# Antibody substitutions against a DUF1876 protein

The target is a DUF1876 domain-containing protein from Rhodoblastus sp.

Target sequence: MALFHMQIVAPDGRDPTECQAELASSRDVWRWIEHVVLRDAHRDGTIRVRDARGDVVVLTGARAARACAIARRTGDALERLAIAV

Starting antibody Fv, numbered sequentially along each chain: VH: QVQLVQSGAEVKKPGSSVKVSCKTSGGTFDYNTLNWVRQAPGQGPEWMGRVLPIFDSTNYAQKFQGRITITADKSTSTAYMELSSLTSEDTAIYYCARLNNFDYSSARDYWGQGTLVTVSS VL: QSVLTQPPSASGTPGQRVTISCSGSSSNIGSLYVNWYQHLPGTAPKLLMSSGNKRASGVPARFSGSKSGTSASLAISGLRSEDEADYYCASYDSSLSAYVFGGGTKLTVL

Modelled complex:
Amino acid sequence: MALFHMQIVAPDGRDPTECQAELASSRDVWRWIEHVVLRDAHRDGTIRVRDARGDVVVLTGARAARACAIARRTGDALERLAIAV
Amino acid sequence: QVQLVQSGAEVKKPGSSVKVSCKTSGGTFDYNTLNWVRQAPGQGPEWMGRVLPIFDSTNYAQKFQGRITITADKSTSTAYMELSSLTSEDTAIYYCARLNNFDYSSARDYWGQGTLVTVSS
Amino acid sequence: QSVLTQPPSASGTPGQRVTISCSGSSSNIGSLYVNWYQHLPGTAPKLLMSSGNKRASGVPARFSGSKSGTSASLAISGLRSEDEADYYCASYDSSLSAYVFGGGTKLTVL
Repeated sequence: MALFHMQIVAPDGRDPTECQAELASSRDVWRWIEHVVLRDAHRDGTIRVRDARGDVVVLTGARAARACAIARRTGDALERLAIAV
Repeated sequence: QVQLVQSGAEVKKPGSSVKVSCKTSGGTFDYNTLNWVRQAPGQGPEWMGRVLPIFDSTNYAQKFQGRITITADKSTSTAYMELSSLTSEDTAIYYCARLNNFDYSSARDYWGQGTLVTVSS
Repeated sequence: QSVLTQPPSASGTPGQRVTISCSGSSSNIGSLYVNWYQHLPGTAPKLLMSSGNKRASGVPARFSGSKSGTSASLAISGLRSEDEADYYCASYDSSLSAYVFGGGTKLTVL
């Protein structure tokens, strides 16, 4: 088990939403993100996940992550992370 | 605002079990780890275990292995901690909590109000 | 005993500065963070300091903290009678995959 922190920052940069979890592996980080973006379908902004050392392990746009999660769930392979720029 | 609301105080006999509930309001139940911590009279806080609801994954302190079960009901945003084979040494206030251990966050924990469990014959 | 070691007691007079130490290991404080809690009877532990030196919301500036190596320190300046309480350090221990609390320090204000 390893500690991870997710921050979701709205496009205006105010009042970030924060979550913490112990996950079995870094592979579970993407499953964790998928649950968030699929449960909060209208969520926008930037998702940043840090490991216990403070290193950023995922940085993605919430809309792009949701699109990838939907594609993965409909049988499409999730081949790459989408980064909103 | 995240709030954690626990079930009421209980009086139990030795050898029995107790099940304490913790309802989360204000969102984010599914994807946050929820911890259980107890504090016995004259002692410091003691971490008992955790659950991550979205994966139904649990981890227990070694001391409680075999006596503790933590579950989560995502449909009601409610977690449960059940402790079996109670003794008088289990008399304590039991808390659910979202603990912060990152320097990046807003330096905020969320704690339930506590549930007093008294074990006496 | 406790994974994190604290002195069992500390004392001071009003206006003084007192410090409370916490000694851990490379699997907790040394690699992660340390939090400090104030505990008053009949209440949940109250978060005072996060990450060793970040004050929680509503905590007076006279509370400060530091972390060095595998150890941490909580300092209370301008000591007040209301500061009389139990103080606990806490961390996550990666080797145990568990949260750990110190044994606590009972602060007496003389």

All structures and effects here come from computer prediction, and real binding may differ.

## CDR-H1 and its neighbors

We begin by putting VH D30→E, N32→R and N100→D, with VL Y92→S, into the starting design. VH D30 forms a salt bridge with target R39, VH N32 and N100 hydrogen-bond to target Q20, and VL Y92 rests on target L3 and E22. Predicted affinity falls sharply, and no reliable complex emerges to show which change is responsible. The starting design remains our template, the best so far.

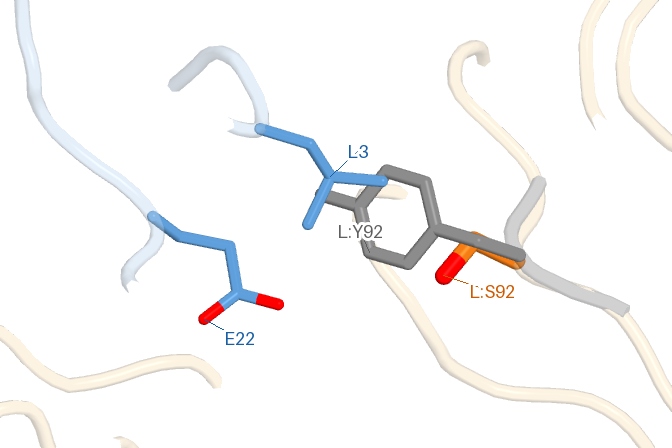
VL Y92→S overlaid on the template's pose near target L3 and E22, with the old side chain gray, the new one orange and target residues blue. Throughout, dashed lines are the polar contacts of just the one model drawn; a bond that most other predictions lack is treated as absent in the text.

Next come VH Y31→I and I54→Y. The tyrosine lies against target C19 and V36, its backbone bonding to target W32, while the isoleucine contacts target H35. Predicted binding is greatly reduced, with no dependable placement. Removing one ring and adding another may spoil the fit along the target helix.

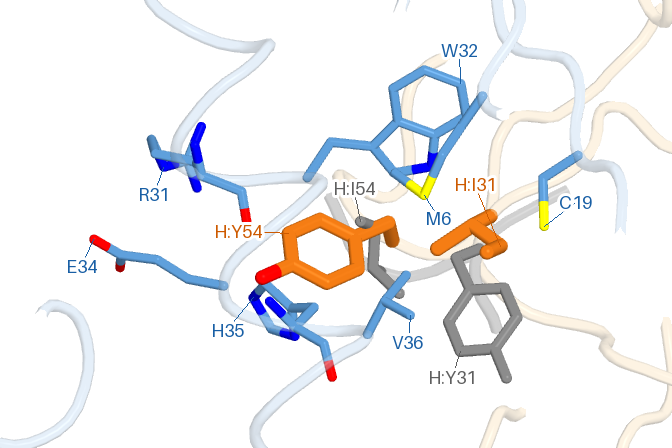
VH Y31→I and I54→Y overlaid on the template's pose near target C19, W32, H35 and V36.

## CDR-H2 and the target helix

VH F55 sits against target L23, R31, W32 and H35, whereas VL S97 only grazes target M1. Combining VH F55→Q with VL S97→F is expected to reduce affinity severely. The antibody finds no convincing position, and either substitution could be the cause.

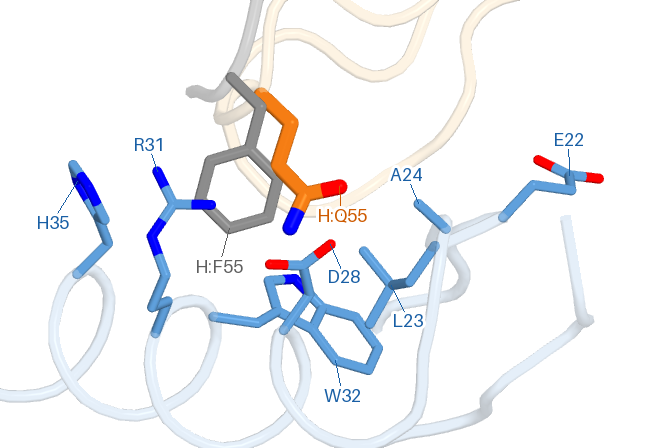
VH F55→Q overlaid on the template's pose near target L23, R31, W32 and H35.

Now VH F55→Q comes with VH S105→P, at a serine that brushes target H5 and E18. Predicted affinity again drops steeply, without a trustworthy complex. The shared glutamine may be too polar for this patch, although proline could also distort CDR-H3.

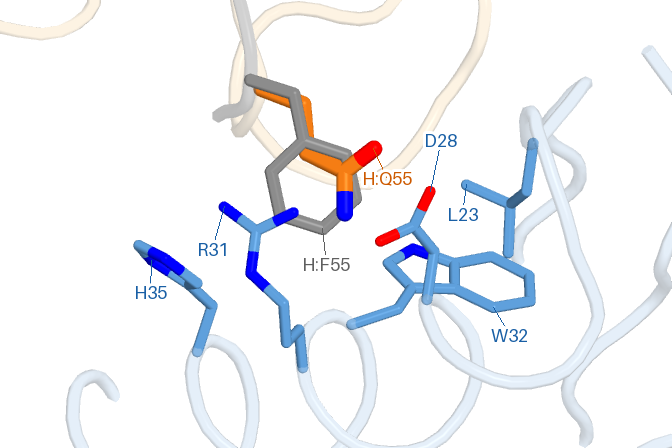
VH F55→Q overlaid on the template's pose beside target R31, W32 and H35.

What about VH F55→L at the same patch, together with VH A107→S, where alanine makes no lasting contact? Predicted binding is improved, and this candidate becomes the template. Leucine gives up target L23 but keeps R31, W32 and H35. The serine hydrogen-bonds to target E18, and VH Y31 now reaches target R39. Position 55 apparently can do without a ring if it stays hydrophobic, though the gain may come from the serine.

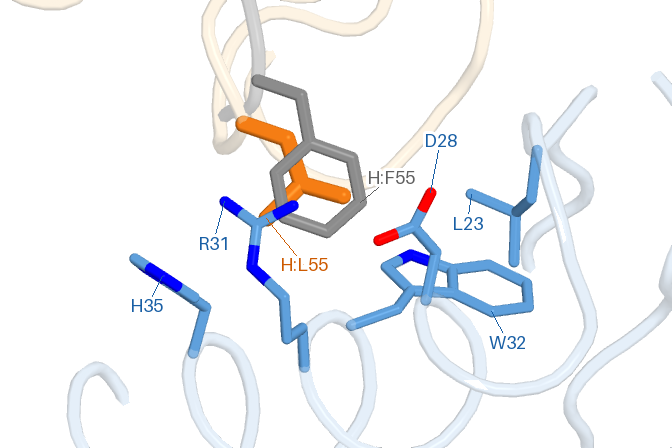
VH F55→L among target L23, R31, W32 and H35.

## Around the target strand at Q20 and E22

This candidate carries VH N32→L, R50→Y, T58→I and N101→V. Both asparagines hydrogen-bond to target Q20, the arginine forms a salt bridge with target E22, and the threonine skims target M1. Predicted affinity falls. VH L32 and I58 make no stable contact, and VH V101 hardly reaches the target. VH Y50 still hydrogen-bonds to target E22 but cannot pair with its charge. Weakening this polar network plausibly explains the loss.

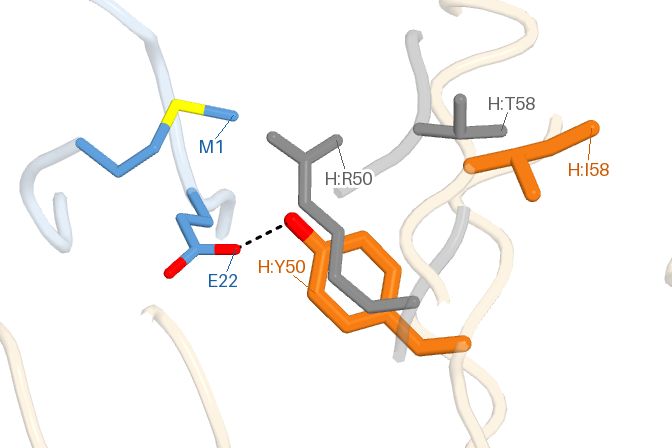
VH R50→Y and T58→I near target M1 and E22.

We turn to VH L52→K and N59→V. The leucine covers target A21, and the asparagine touches target M1 and hydrogen-bonds to E22. Predicted binding is much reduced, and the placement becomes uncertain. Burying a charge against alanine could be costly, as could removing a polar partner of the glutamate.

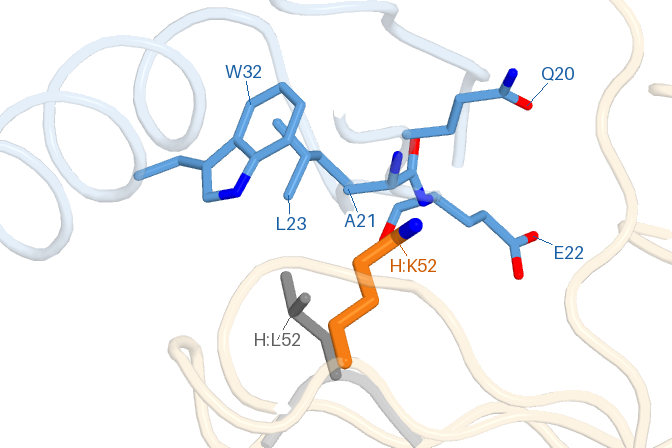
VH L52→K overlaid on the template's pose near target A21, E22 and W32.

Here we combine VH Y31→M and S105→Q with VL S31→G and Y92→H. VH Y31 spans target C19, V36 and R39, and VH S105 hydrogen-bonds to target H5, E18 and Q20 in this template. VL S31 has no steady partner, while VL Y92 contacts target L3 and bonds to E22. The set is expected to reduce affinity. Methionine retains only target V36, glutamine and histidine lose their predecessors' hydrogen bonds, and glycine merely grazes target A52 and R53. The cost is probably spread across several sites.

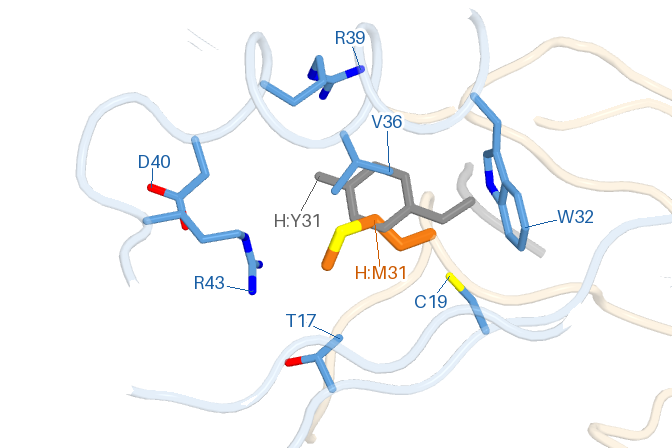
VH Y31→M near target C19, W32, V36 and R39.

Consider VH D30→Y with T33→D. The original aspartate pairs with target R39, and the threonine bonds to the backbone of target Q20 and E22. Predicted affinity rises, and we carry both forward. VH Y30 lies against target R39 and hydrogen-bonds to it, so broader contact may compensate for the salt bridge. VH D33 keeps the backbone bonds and adds contact with target A21, despite sitting near the like charge of E22. Neither substitution is tested alone.

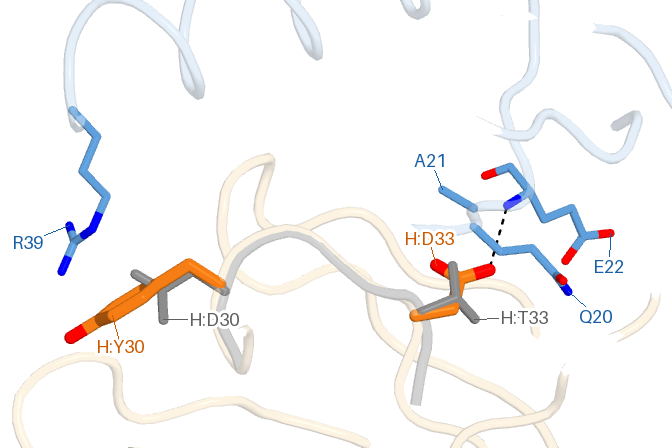
VH T33→D and D30→Y with target Q20, A21, E22 and R39.

VH L52→F and S105→Y now introduce rings where leucine covers target A21 and serine lightly touches target H5 and E18. Predicted binding is sharply reduced, with no credible complex. One or both sites may lack room for a ring.

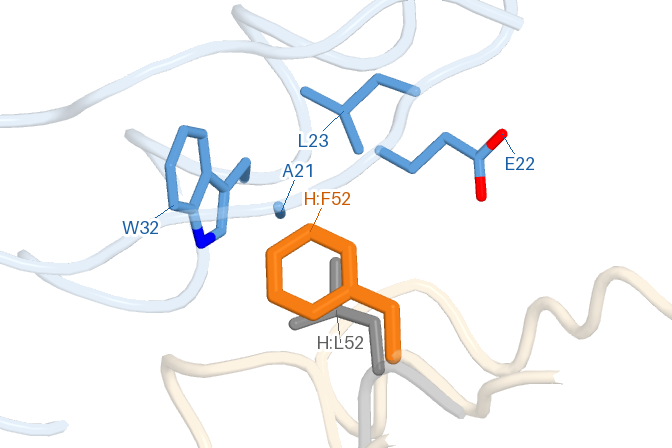
VH L52→F overlaid on the template's pose near target A21, L23 and W32.

Then we try VH L55→R and VL Y92→L. The leucine contacts target R31, W32 and H35, while the tyrosine rests on target L3 and hydrogen-bonds to M1 and E22. Predicted affinity falls a long way, and no pose is dependable. The new arginine would face target R31, and leucine cannot supply tyrosine's hydroxyl, so both are plausible causes.

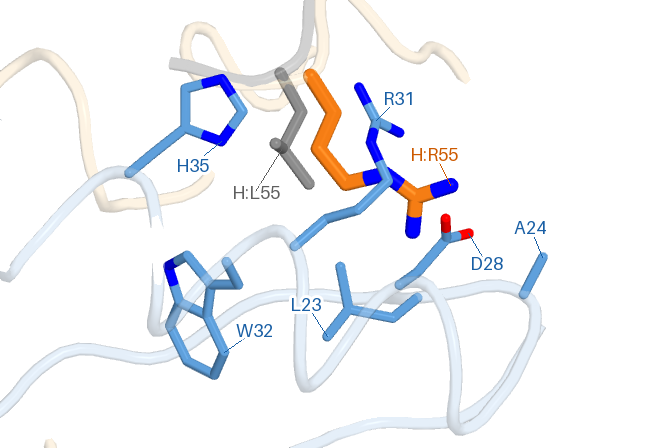
VH L55→R overlaid on the template's pose near target R31, W32 and H35.

## The rim near target E18 and A52

We next make VH S106→T and R108→K, plus VL L32→N and K54→R. VH S106 brushes target E18, VL L32 rests on target A52, and the other two have no lasting contact. Predicted binding is improved, giving us a new template. VH T106 and VL N32 only graze the target, and VH K108 and VL R54 still lack partners. The contacts do not explain this gain.

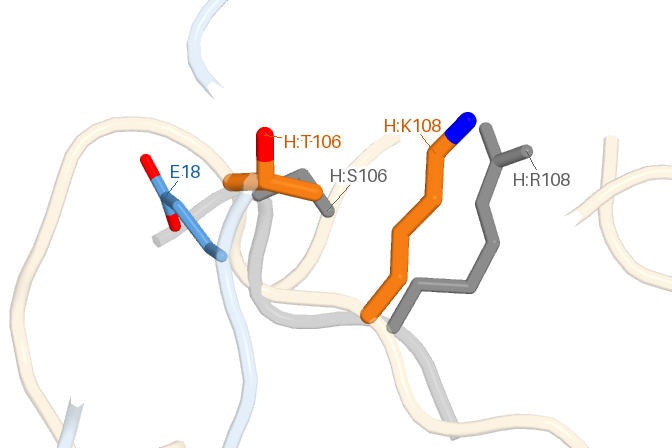
VH S106→T and R108→K near target E18.

VH T106→N and VL N32→F revisit those light contacts with target E18 and A52. This pair is expected to reduce affinity greatly. The asparagine loses touch with the target, while the phenylalanine settles against target A52. The size of the loss is not evident from these contacts.

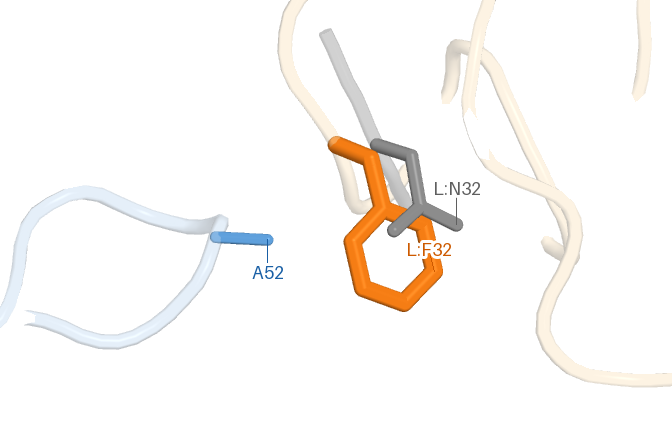
VL N32→F beside target A52.

## The target helix and the CDR-H3 contacts

Now take VH Y31→S with VL N32→L, replacing the ring against target C19, V36 and R39 and the asparagine skimming target A52. Predicted affinity falls. Serine keeps the backbone bond to target W32 but none of the ring's packing, and leucine regains target A52. Lost packing is a likely cause, although this also reverses part of an earlier favorable set.

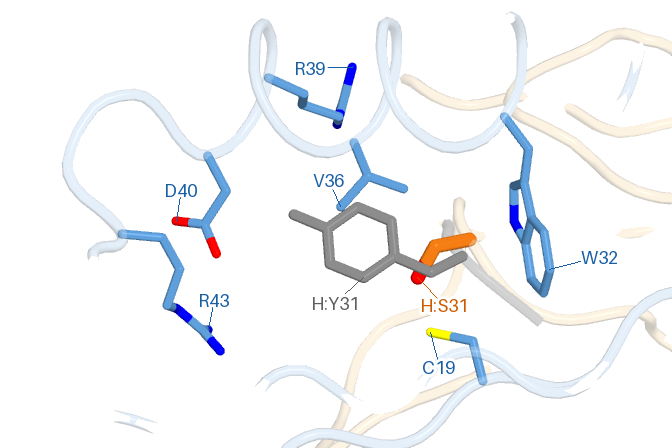
VH Y31→S near target C19, W32, V36 and R39.

The same tyrosine is replaced in VH Y31→W, accompanied by VL S97→I at a serine touching target M1. Predicted binding is strongly reduced. Tryptophan keeps target C19, V36 and W32 and reaches T17 and R43, but loses R39. Isoleucine still contacts target M1. Tyrosine may simply fit better, though the contacts hardly account for so large a drop.

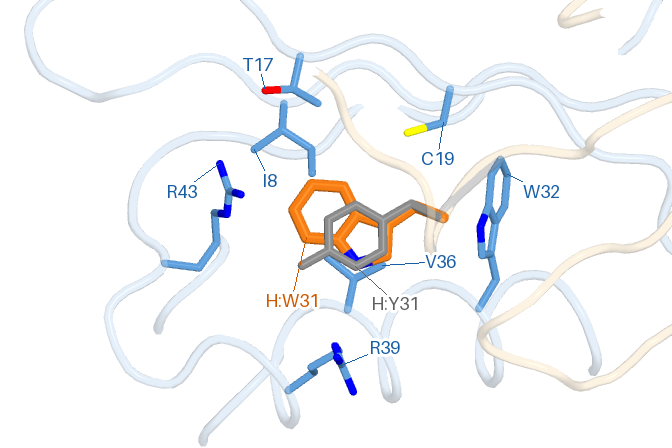
VH Y31→W among target T17, C19, V36, R39 and R43.

Another candidate combines VH N32→R, L52→M and F102→Q with VL Y33→T. VH N32 engages target C19 and Q20, and VH L52 covers target A21. VH F102 spreads over target L3, F4, H5, Q20, D51 and A52, while VL Y33 skirts the target loop from A52 to G54. Predicted affinity drops heavily, leaving no reliable complex. Losing the broad phenylalanine contact is one suspect among several.

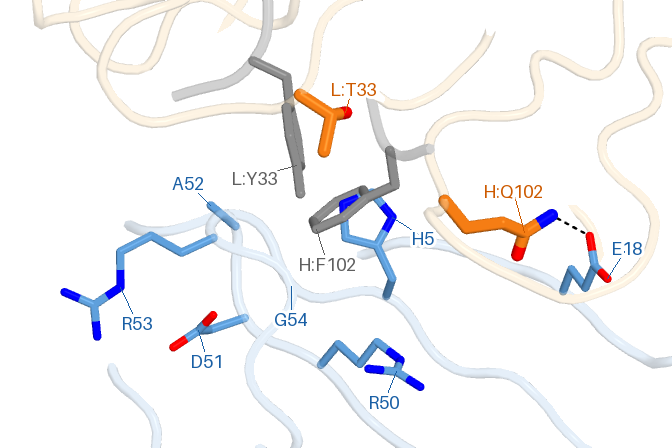
VH F102→Q and VL Y33→T overlaid on the template's pose near target H5, D51, A52 and G54.

VH L52→M also appears with VH N100→K, changing the leucine over target A21 and an asparagine that now only grazes target Q20. Predicted binding is again greatly reduced, with no convincing placement. Every replacement of VH L52 has fared badly, suggesting a need for leucine's shape, but each had companions.

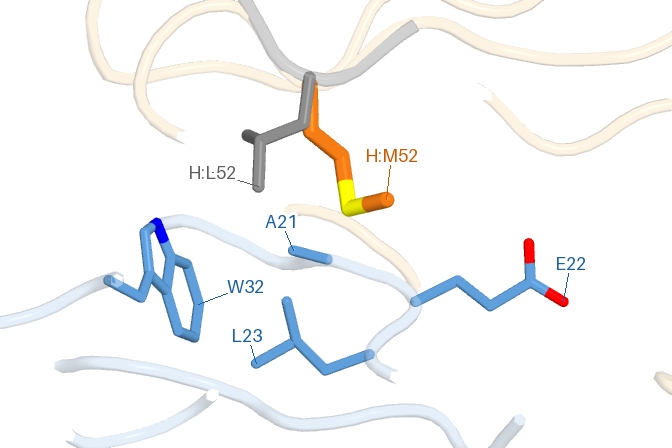
VH L52→M overlaid on the template's pose near target A21, E22 and W32.

## The whole interface

The best design carries VH D30→Y, T33→D, F55→L, S106→T, A107→S and R108→K, with VL L32→N and K54→R. Its modelled interface is confident, and its predicted binding is greatly improved over the start.

Final sequences: VH: QVQLVQSGAEVKKPGSSVKVSCKTSGGTFYYNDLNWVRQAPGQGPEWMGRVLPILDSTNYAQKFQGRITITADKSTSTAYMELSSLTSEDTAIYYCARLNNFDYSTSKDYWGQGTLVTVSS VL: QSVLTQPPSASGTPGQRVTISCSGSSSNIGSNYVNWYQHLPGTAPKLLMSSGNRRASGVPARFSGSKSGTSASLAISGLRSEDEADYYCASYDSSLSAYVFGGGTKLTVL

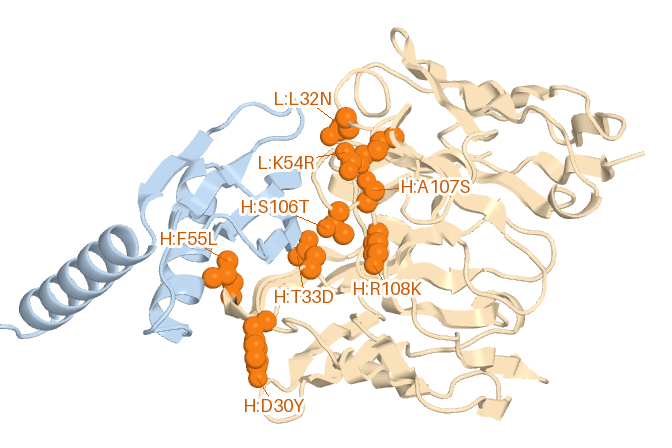
The final complex, with the target pale blue, the antibody pale orange and side chains that differ from the start as orange spheres.

So what does this target want? Along its Q20 to E22 strand, the predictions favor polar partners: asparagines at VH 32, 59 and 101, backbone pairing through VH D33, and a salt bridge from VH R50. Leucine at VH 52 covers target A21. Against the helix, they favor tyrosines at VH 30 and 31 and aliphatic side chains at VH 54 and 55. Near the target's N-terminus, they favor the ring of VH F102 and a tyrosine at VL 92 that both packs and hydrogen-bonds, with a small serine at VH 105 beside target E18.

The predictions discourage polar or charged side chains at VH 55, replacing VH Y31 or L52, and stripping hydrogen bonds from the strand. Extra hydrophobic contact with target A52 brings no evident benefit. Because substitutions always came in groups, each of these preferences remains an inference.